The target, an Lcl C-terminal domain-containing protein from Vitreoscilla filiformis: MLLGGGAVQAQAPEQSEASRFVYSASGDAVTDTKTGRTWRRCSAGQTWNGNSCIGSMALFTHDQAIAYAQTQAGWRLPTARELGSLVDRTRSKPAINVTAFPNTSSTGYWTSSTLVGYPDYAWSVYFFVGYVNASARSTNRLHVRLVR

The starting design, a 93-residue minibinder: MVKVTVFDDDDDDDGDDPSTRTAYVDVESARPVELDEFDDFDAYEVTAYDADGEELDGVFLILVDPDNGDALVLTRSDDGLWYAQPFPAEALQ

Structure prediction before any mutation:
Amino acid sequence: MLLGGGAVQAQAPEQSEASRFVYSASGDAVTDTKTGRTWRRCSAGQTWNGNSCIGSMALFTHDQAIAYAQTQAGWRLPTARELGSLVDRTRSKPAINVTAFPNTSSTGYWTSSTLVGYPDYAWSVYFFVGYVNASARSTNRLHVRLVR
Amino acid sequence: MVKVTVFDDDDDDDGDDPSTRTAYVDVESARPVELDEFDDFDAYEVTAYDADGEELDGVFLILVDPDNGDALVLTRSDDGLWYAQPFPAEALQ
Repeated sequence: MLLGGGAVQAQAPEQSEASRFVYSASGDAVTDTKTGRTWRRCSAGQTWNGNSCIGSMALFTHDQAIAYAQTQAGWRLPTARELGSLVDRTRSKPAINVTAFPNTSSTGYWTSSTLVGYPDYAWSVYFFVGYVNASARSTNRLHVRLVR
Repeated sequence: MVKVTVFDDDDDDDGDDPSTRTAYVDVESARPVELDEFDDFDAYEVTAYDADGEELDGVFLILVDPDNGDALVLTRSDDGLWYAQPFPAEALQ
């Protein structure tokens, strides 16, 4: 037998809800097995302390969010579809798995997705009940969660 | 009627933008609803139509911020997410 899939039985004790989200070795990133995307666990401005996301969440205009993401090698601003996939309708305020994403704001997070015909707007995801909002790029200041 | 853009995710291509369609909201159909997930807003359910005058299926909501009167129209797509966009508050007068 080839070493298929590596140590495929290594995951036995962490089943149930936690099996969707697989943490990196450092614990500061998480892979969503439902989509195959890897996320920073902390919102921009926060720091992973080994156990949780601490510090103040930064707020950005859309252009500032794009510029910030460009400083983060290997990471990018998510699309609306990608960020919306984190919405967990079994929760509210915020509507997200807060074990995987500690201290996530219940307010808006920018995406890279734009509105055709509406250049002053970009899509954002608001997590208090989980919805996608057309947010004004220059006047709204929203949070960022990076993806790869 | 008020022309709005309906956003949904019914195609799965590599584009990052939701698909869009045009809808026409009948503001005269508005009726108050109580929705726990939007308890900070005055919420109204409305009827909307396509360009051919056919009533659209699905839920269309108008949310009004009671503090400043700003309004959003929300539609729910097949992916189960609400899509919100500004709605002209003066149309509710």

The site centred on a target strand running from Tyr131 to Ala134, together with Trp123, a helix bearing Arg81, and surrounding loops. The binder's sixth strand paired with the target strand through the backbones of its Trp82 and Ala84, while its Phe7, Pro18 and Tyr83 lay against the target's Trp123. All structures and outcomes described here are computed predictions, unverified by experiment.

For Tyr83Thr with Ala84Asn, the model expected binding to fall relative to the starting design. Tyr83 had rested on the target's Trp123 and Val132, and Ala84 on Tyr131 and Asn133. The mutant could not be placed reliably, so neither mutation could be singled out. Both were dropped.

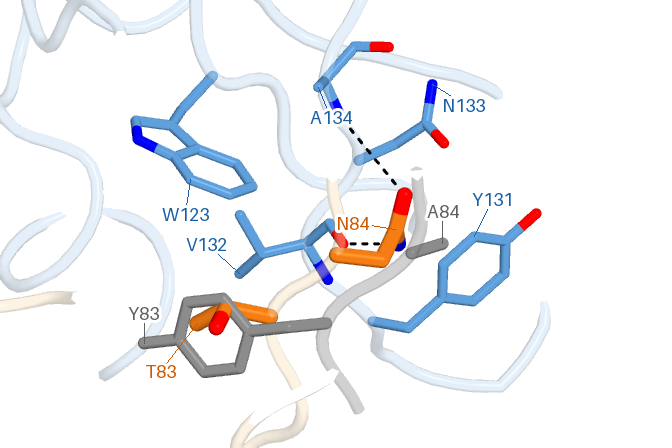
Tyr83Thr and Ala84Asn beside the target's Trp123 and Tyr131 to Ala134, with old side chains gray, new ones orange and target residues blue. In every panel, a dashed line is a polar contact in that particular model; a bond that most other predictions lack is treated as absent in the text.

Evaluated next, Asp9Pro was predicted to bind more strongly than the starting design. This loop position gave up a salt bridge to the target's Arg81, and proline made no lasting contact, but the binder's Asp17 gained a hydrogen bond to the target's Thr114. Proline restricts the backbone and may have settled the acidic loop in a better position. This design became the incumbent, the best so far and the basis for further mutation.

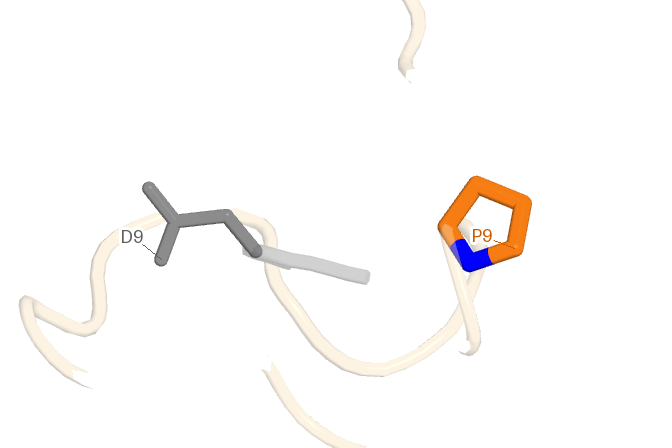
Asp9Pro, with the old binder laid onto the new pose and no target residue near enough to draw.

For the Asp12Gln and Ala84Ser variant, the modelled interface bound about as well as the incumbent's. Gln12, in the loop, hydrogen-bonded to the target's Arg81, which aspartate had only grazed. Ser84 kept the strand pairing and exchanged packing on Tyr131 for a hydrogen bond to Asn133. The binder's Pro86 gained contact with the target's Tyr121, but its Asp40 lost a salt bridge to Lys93. Gains and losses may have cancelled, and the incumbent stayed.

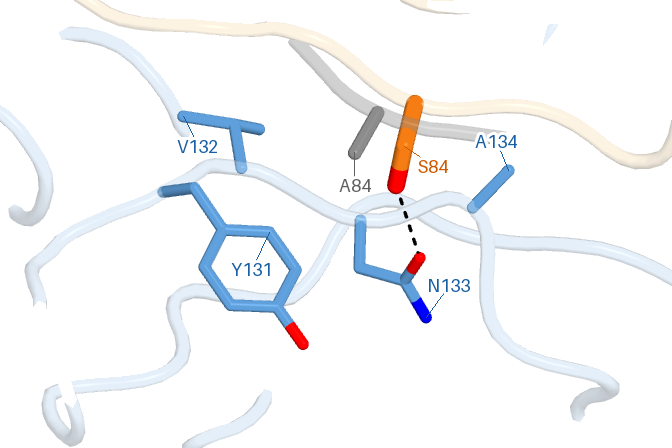
Ala84Ser beside the target's Tyr131, Val132, Asn133 and Ala134.

With Asp13Pro and Leu74Phe, predicted recognition of the target improved. Loop position 13 only brushed the target's Arg81 before and after. On the fifth strand, however, phenylalanine reached the target's Tyr131, which leucine had not engaged, pairing one aromatic ring with another. The binder's Asp17 also gained a backbone hydrogen bond to Arg81, and its Asp40 met Phe128. Both mutations were carried forward.

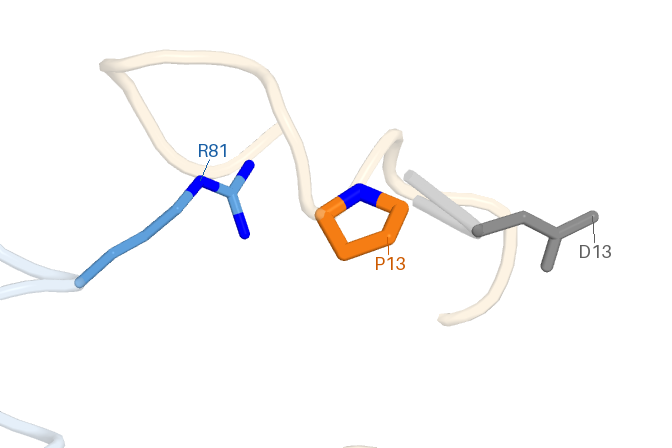
Asp13Pro near the target's Arg81, with the old binder laid onto the new pose.

For Asp40Glu, the model expected binding to rise. This loop residue kept its salt bridge to the target's Lys93, although its packing on Phe128 and the bond from the binder's Asp17 to Thr114 disappeared. The contacts did not explain the gain, though the longer acid may have reached the lysine with less strain. Glu40 was retained.

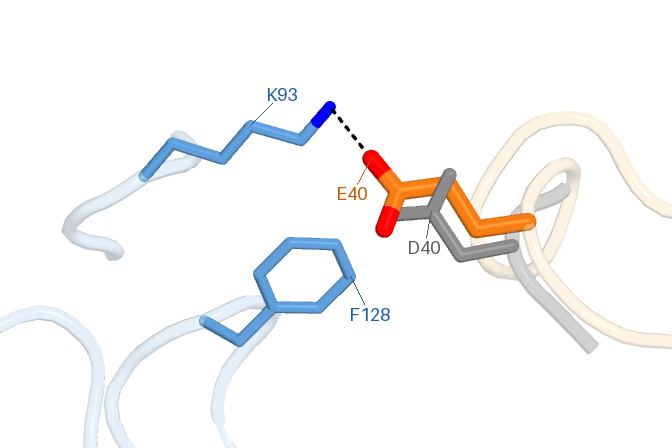
Asp40Glu with the target's Lys93 and Phe128.

The design carrying Asp11Ala and Gln85Leu was predicted to bind more strongly than the incumbent. Ala11 forfeited a salt bridge to the target's Arg81, and the loop's contacts shifted: the binder's Asp16 engaged Thr79 and Ser113, while Asp17 released Arg81. On the sixth strand, Leu85 lay against the target's Trp123 and Ala134 as glutamine had, plausibly a better match for that nonpolar surface. The two contributions could not be separated, and both mutations were kept.

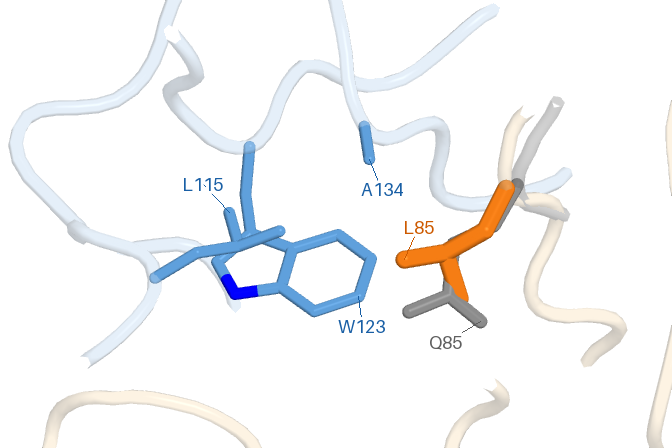
Gln85Leu with the target's Leu115, Trp123 and Ala134.

For the Thr20Val variant, the modelled interface bound better. On the second strand, valine preserved threonine's contact with the target's Trp123 and added Tyr118, although the binder's Asp17 left Ser113. Replacing a hydroxyl with a methyl group probably suited these aromatic neighbours. This design became the incumbent.

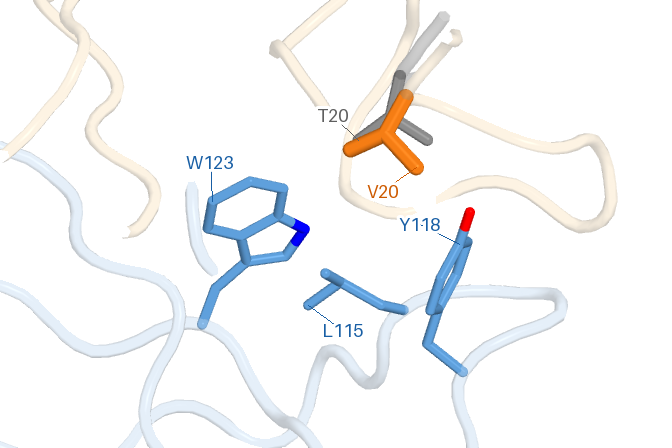
Thr20Val with the target's Leu115, Tyr118 and Trp123.

With Tyr83Gly, predicted recognition deteriorated sharply. The tyrosine had covered the target's Trp123 and Val132, whereas glycine scarcely met Val132. The binder's Phe7 gained contact with that valine, but its Glu40 and Leu81 lost their contacts with Phe128 and Gly84, respectively. Removing the ring probably left a cavity and loosened the pairing strand. Tyr83 stayed.

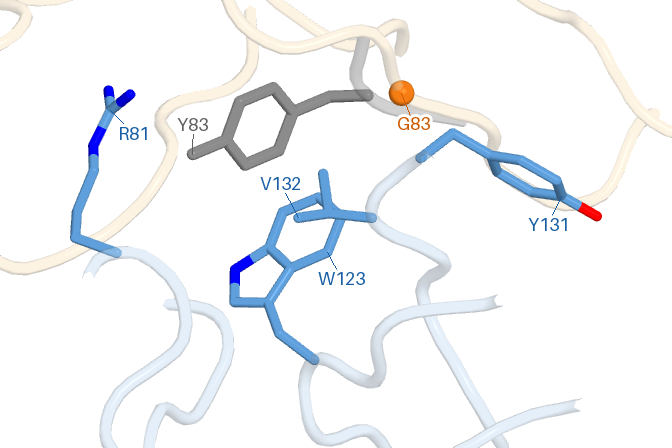
Tyr83Gly amid the target's Arg81, Trp123, Tyr131 and Val132.

For Glu37Met with Leu85Phe, the model expected binding to fall steeply. Glu37, in a loop, had grazed the target's Arg89 and Val129, and methionine grazed only the latter. Phe85 added Leu115 to leucine's contacts with Trp123 and Ala134. Crowding by the ring or loss of the acid could have been responsible, but the contacts did not settle the matter. Neither mutation was kept.

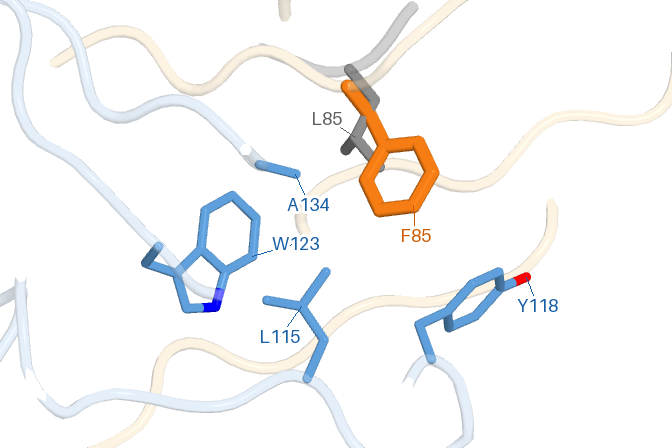
Leu85Phe with the target's Leu115, Tyr118, Trp123 and Ala134.

The reversion Phe74Leu was predicted to bind more weakly than the incumbent. Leucine again made no stable contact with the target's Tyr131. This isolated one half of the earlier double mutation and indicated that the aromatic ring contributed in its own right. Phe74 remained.

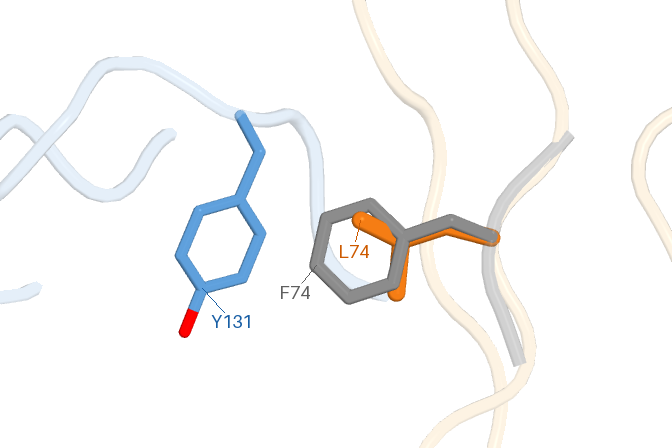
Phe74Leu beside the target's Tyr131.

For the Glu37Trp variant, the modelled interface bound much as before. Tryptophan rested on the target's Arg89 and Val129, which glutamate had only skimmed, and the binder's Phe38 gained contact with Phe128. The added packing may only have compensated for losing a negative charge near the arginine. The incumbent was unchanged.

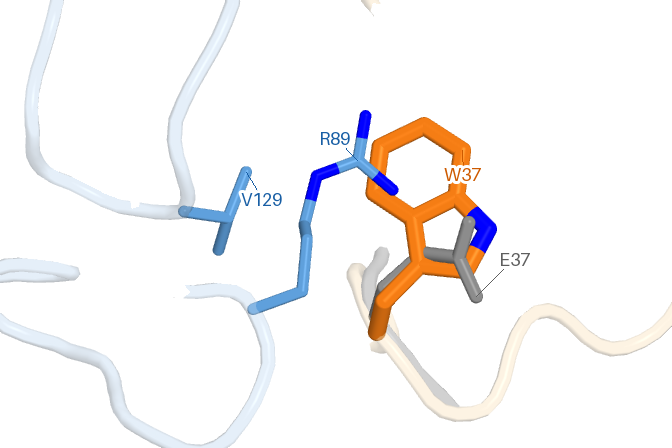
Glu37Trp with the target's Arg89 and Val129.

With Asp14Thr and Ala84Gly, predicted recognition deteriorated greatly. Asp14 had nestled against the target's Thr79, Ala80 and Arg81, hydrogen-bonding to Thr79, Ser113 and the backbone of Ala80 and Arg81. Threonine retained only a backbone hydrogen bond to Arg81. Gly84 preserved the strand pairing but lacked the methyl group that had touched Tyr131. Either loss could have mattered, and both mutations were discarded.

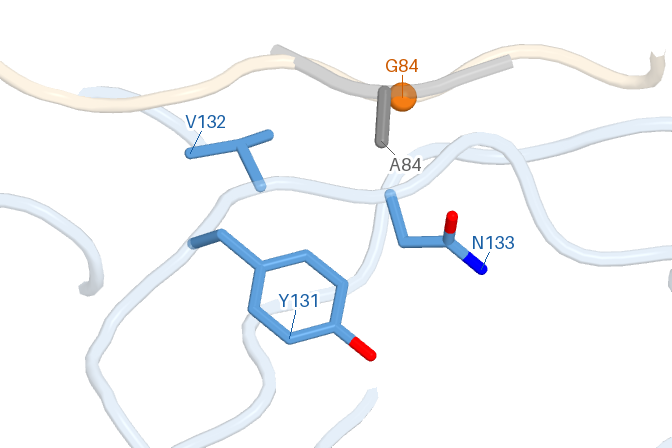
Ala84Gly beside the target's Tyr131, Val132 and Asn133.

For Glu37Thr, the model expected binding to fall. Threonine lay against the target's Val129 but no longer approached Arg89. It offered neither glutamate's charge nor tryptophan's broad face to the arginine, which might explain why it fared worse than both. Glu37 stayed.

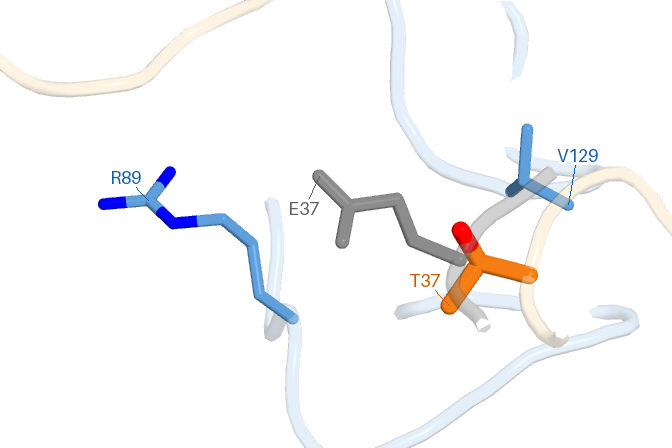
Glu37Thr with the target's Arg89 and Val129.

The Trp82Tyr design was predicted to bind more weakly than the incumbent. Tyrosine kept both the packing on the target's Arg89 and the backbone pairing with Val132, so the contacts gave no clear reason. The larger indole may simply have been a better partner for the arginine's cationic group. Trp82 was retained.

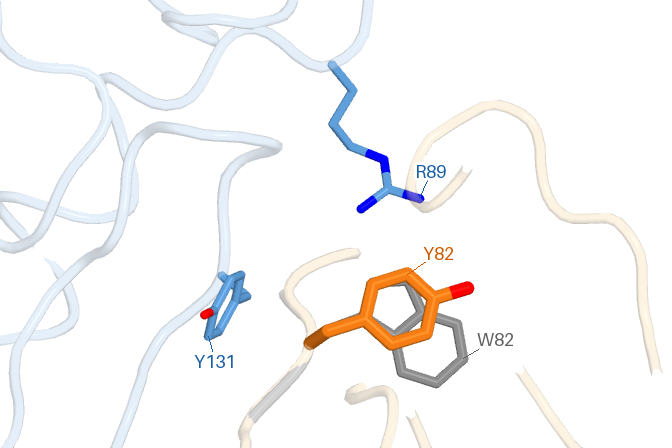
Trp82Tyr with the target's Arg89 and Tyr131.

For the Thr5Lys and Ala84Glu variant, the modelled interface bound far worse. Thr5, on the first strand, had lightly touched the target's Tyr118, while Ala84 had sat against Tyr131 within the strand pairing. No dependable bound arrangement emerged for the mutant. A long, charged side chain may have been hard to accommodate at 84, but Lys5 could also have been responsible. Neither was kept.

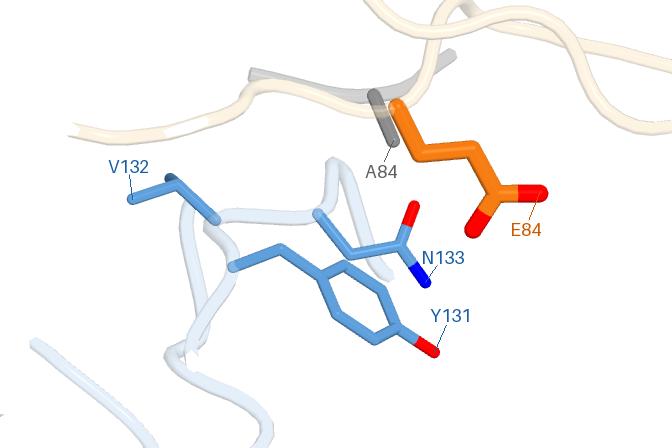
Ala84Glu beside the target's Tyr131, Val132 and Asn133.

With Asp14Ser, predicted recognition deteriorated. Serine made only glancing contact with the target's Arg81, and the hydrogen bonds to Thr79, Ser113 and the helix backbone were gone. Made alone, this mutation pointed to the value of the carboxylate, a group well suited to accepting hydrogen bonds from hydroxyls and backbone amides at the start of a helix. Asp14 stayed.

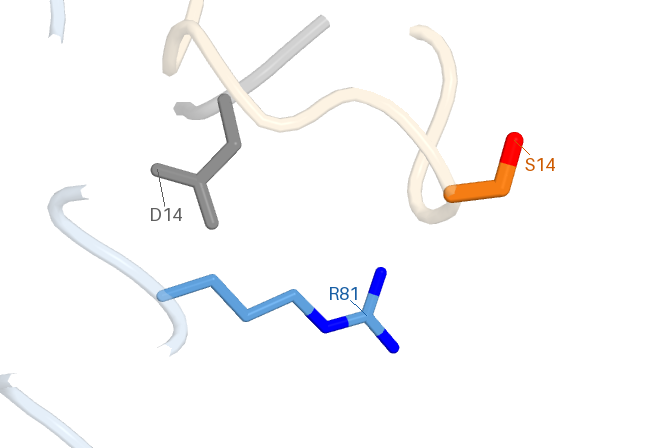
Asp14Ser near the target's Arg81, with the old binder laid onto the new pose.

For Pro18Leu, the model expected binding to fall. The loop proline had rested on the target's Val116. Leucine instead met Arg81 and Trp123, and the binder's Tyr83 lost its own contact with Trp123. The new side chain seemed to compete with an established contact, and it may also have relaxed the loop. Pro18 was kept.

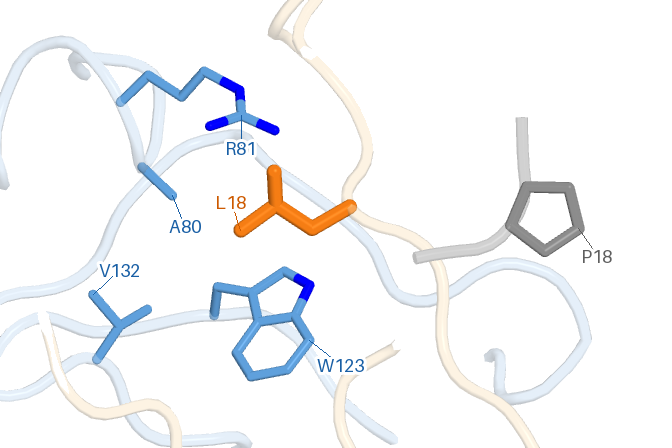
Pro18Leu with the target's Ala80, Arg81, Trp123 and Val132, the old binder laid onto the new pose.

The design combining Asp14Gln and Trp82Arg was predicted to bind far more weakly than the incumbent. Glutamine, like threonine and serine, failed to reproduce the aspartate's network, and it barely reached the target's Arg81. Arg82 maintained the backbone pairing with Val132 but replaced aromatic packing on Arg89 with a like charge. Both probably hurt, and neither was kept.

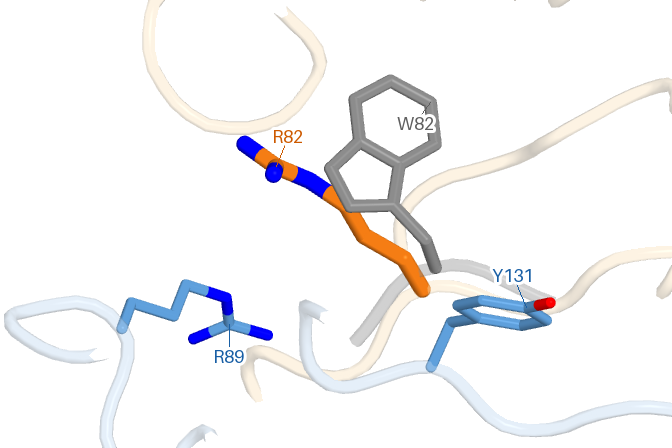
Trp82Arg with the target's Arg89 and Tyr131.

The best design overall carried Asp9Pro, Asp11Ala, Asp13Pro, Thr20Val, Asp40Glu, Leu74Phe and Gln85Leu. Its interface was modelled with confidence, and it was predicted to bind far better than the starting design.

Its sequence was: MVKVTVFDPDADPDGDDPSVRTAYVDVESARPVELDEFDEFDAYEVTAYDADGEELDGVFLILVDPDNGDALVFTRSDDGLWYALPFPAEALQ

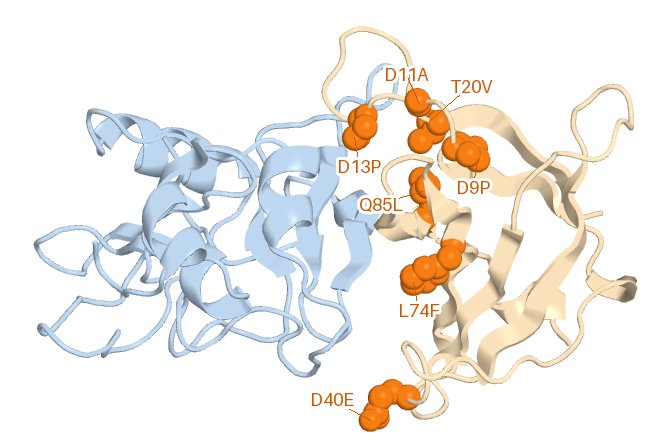
The whole final complex, with the target pale blue, the binder pale orange and side chains that differ from the start as orange spheres.

The predictions favored a binder that paired its backbone with the target's Val132 and Ala134 and surrounded that pairing with nonpolar side chains. Binder Tyr83 and Val20 covered the target's Trp123, as did Leu85, while Phe74 met Tyr131 and Trp82 met Arg89. Position 84 appeared to suit a small residue, alanine or perhaps serine, although it was never varied alone. Acids were favored at particular places: aspartate at 14 for the hydrogen bonds around the target's Thr79 to Arg81 and Ser113, and glutamate at 40 for Lys93. By contrast, the binder's aspartates at 9, 11 and 13 gave way to proline or alanine in improved designs, even at the cost of salt bridges.

The predictions argued against removing the rings at binder positions 74 and 83, shrinking Trp82, replacing Asp14, or putting leucine at 18 or threonine at 37. Less certainly, since these came in paired mutations, they disfavored a positive charge at 82, larger polar residues or glycine at 84, and phenylalanine at 85.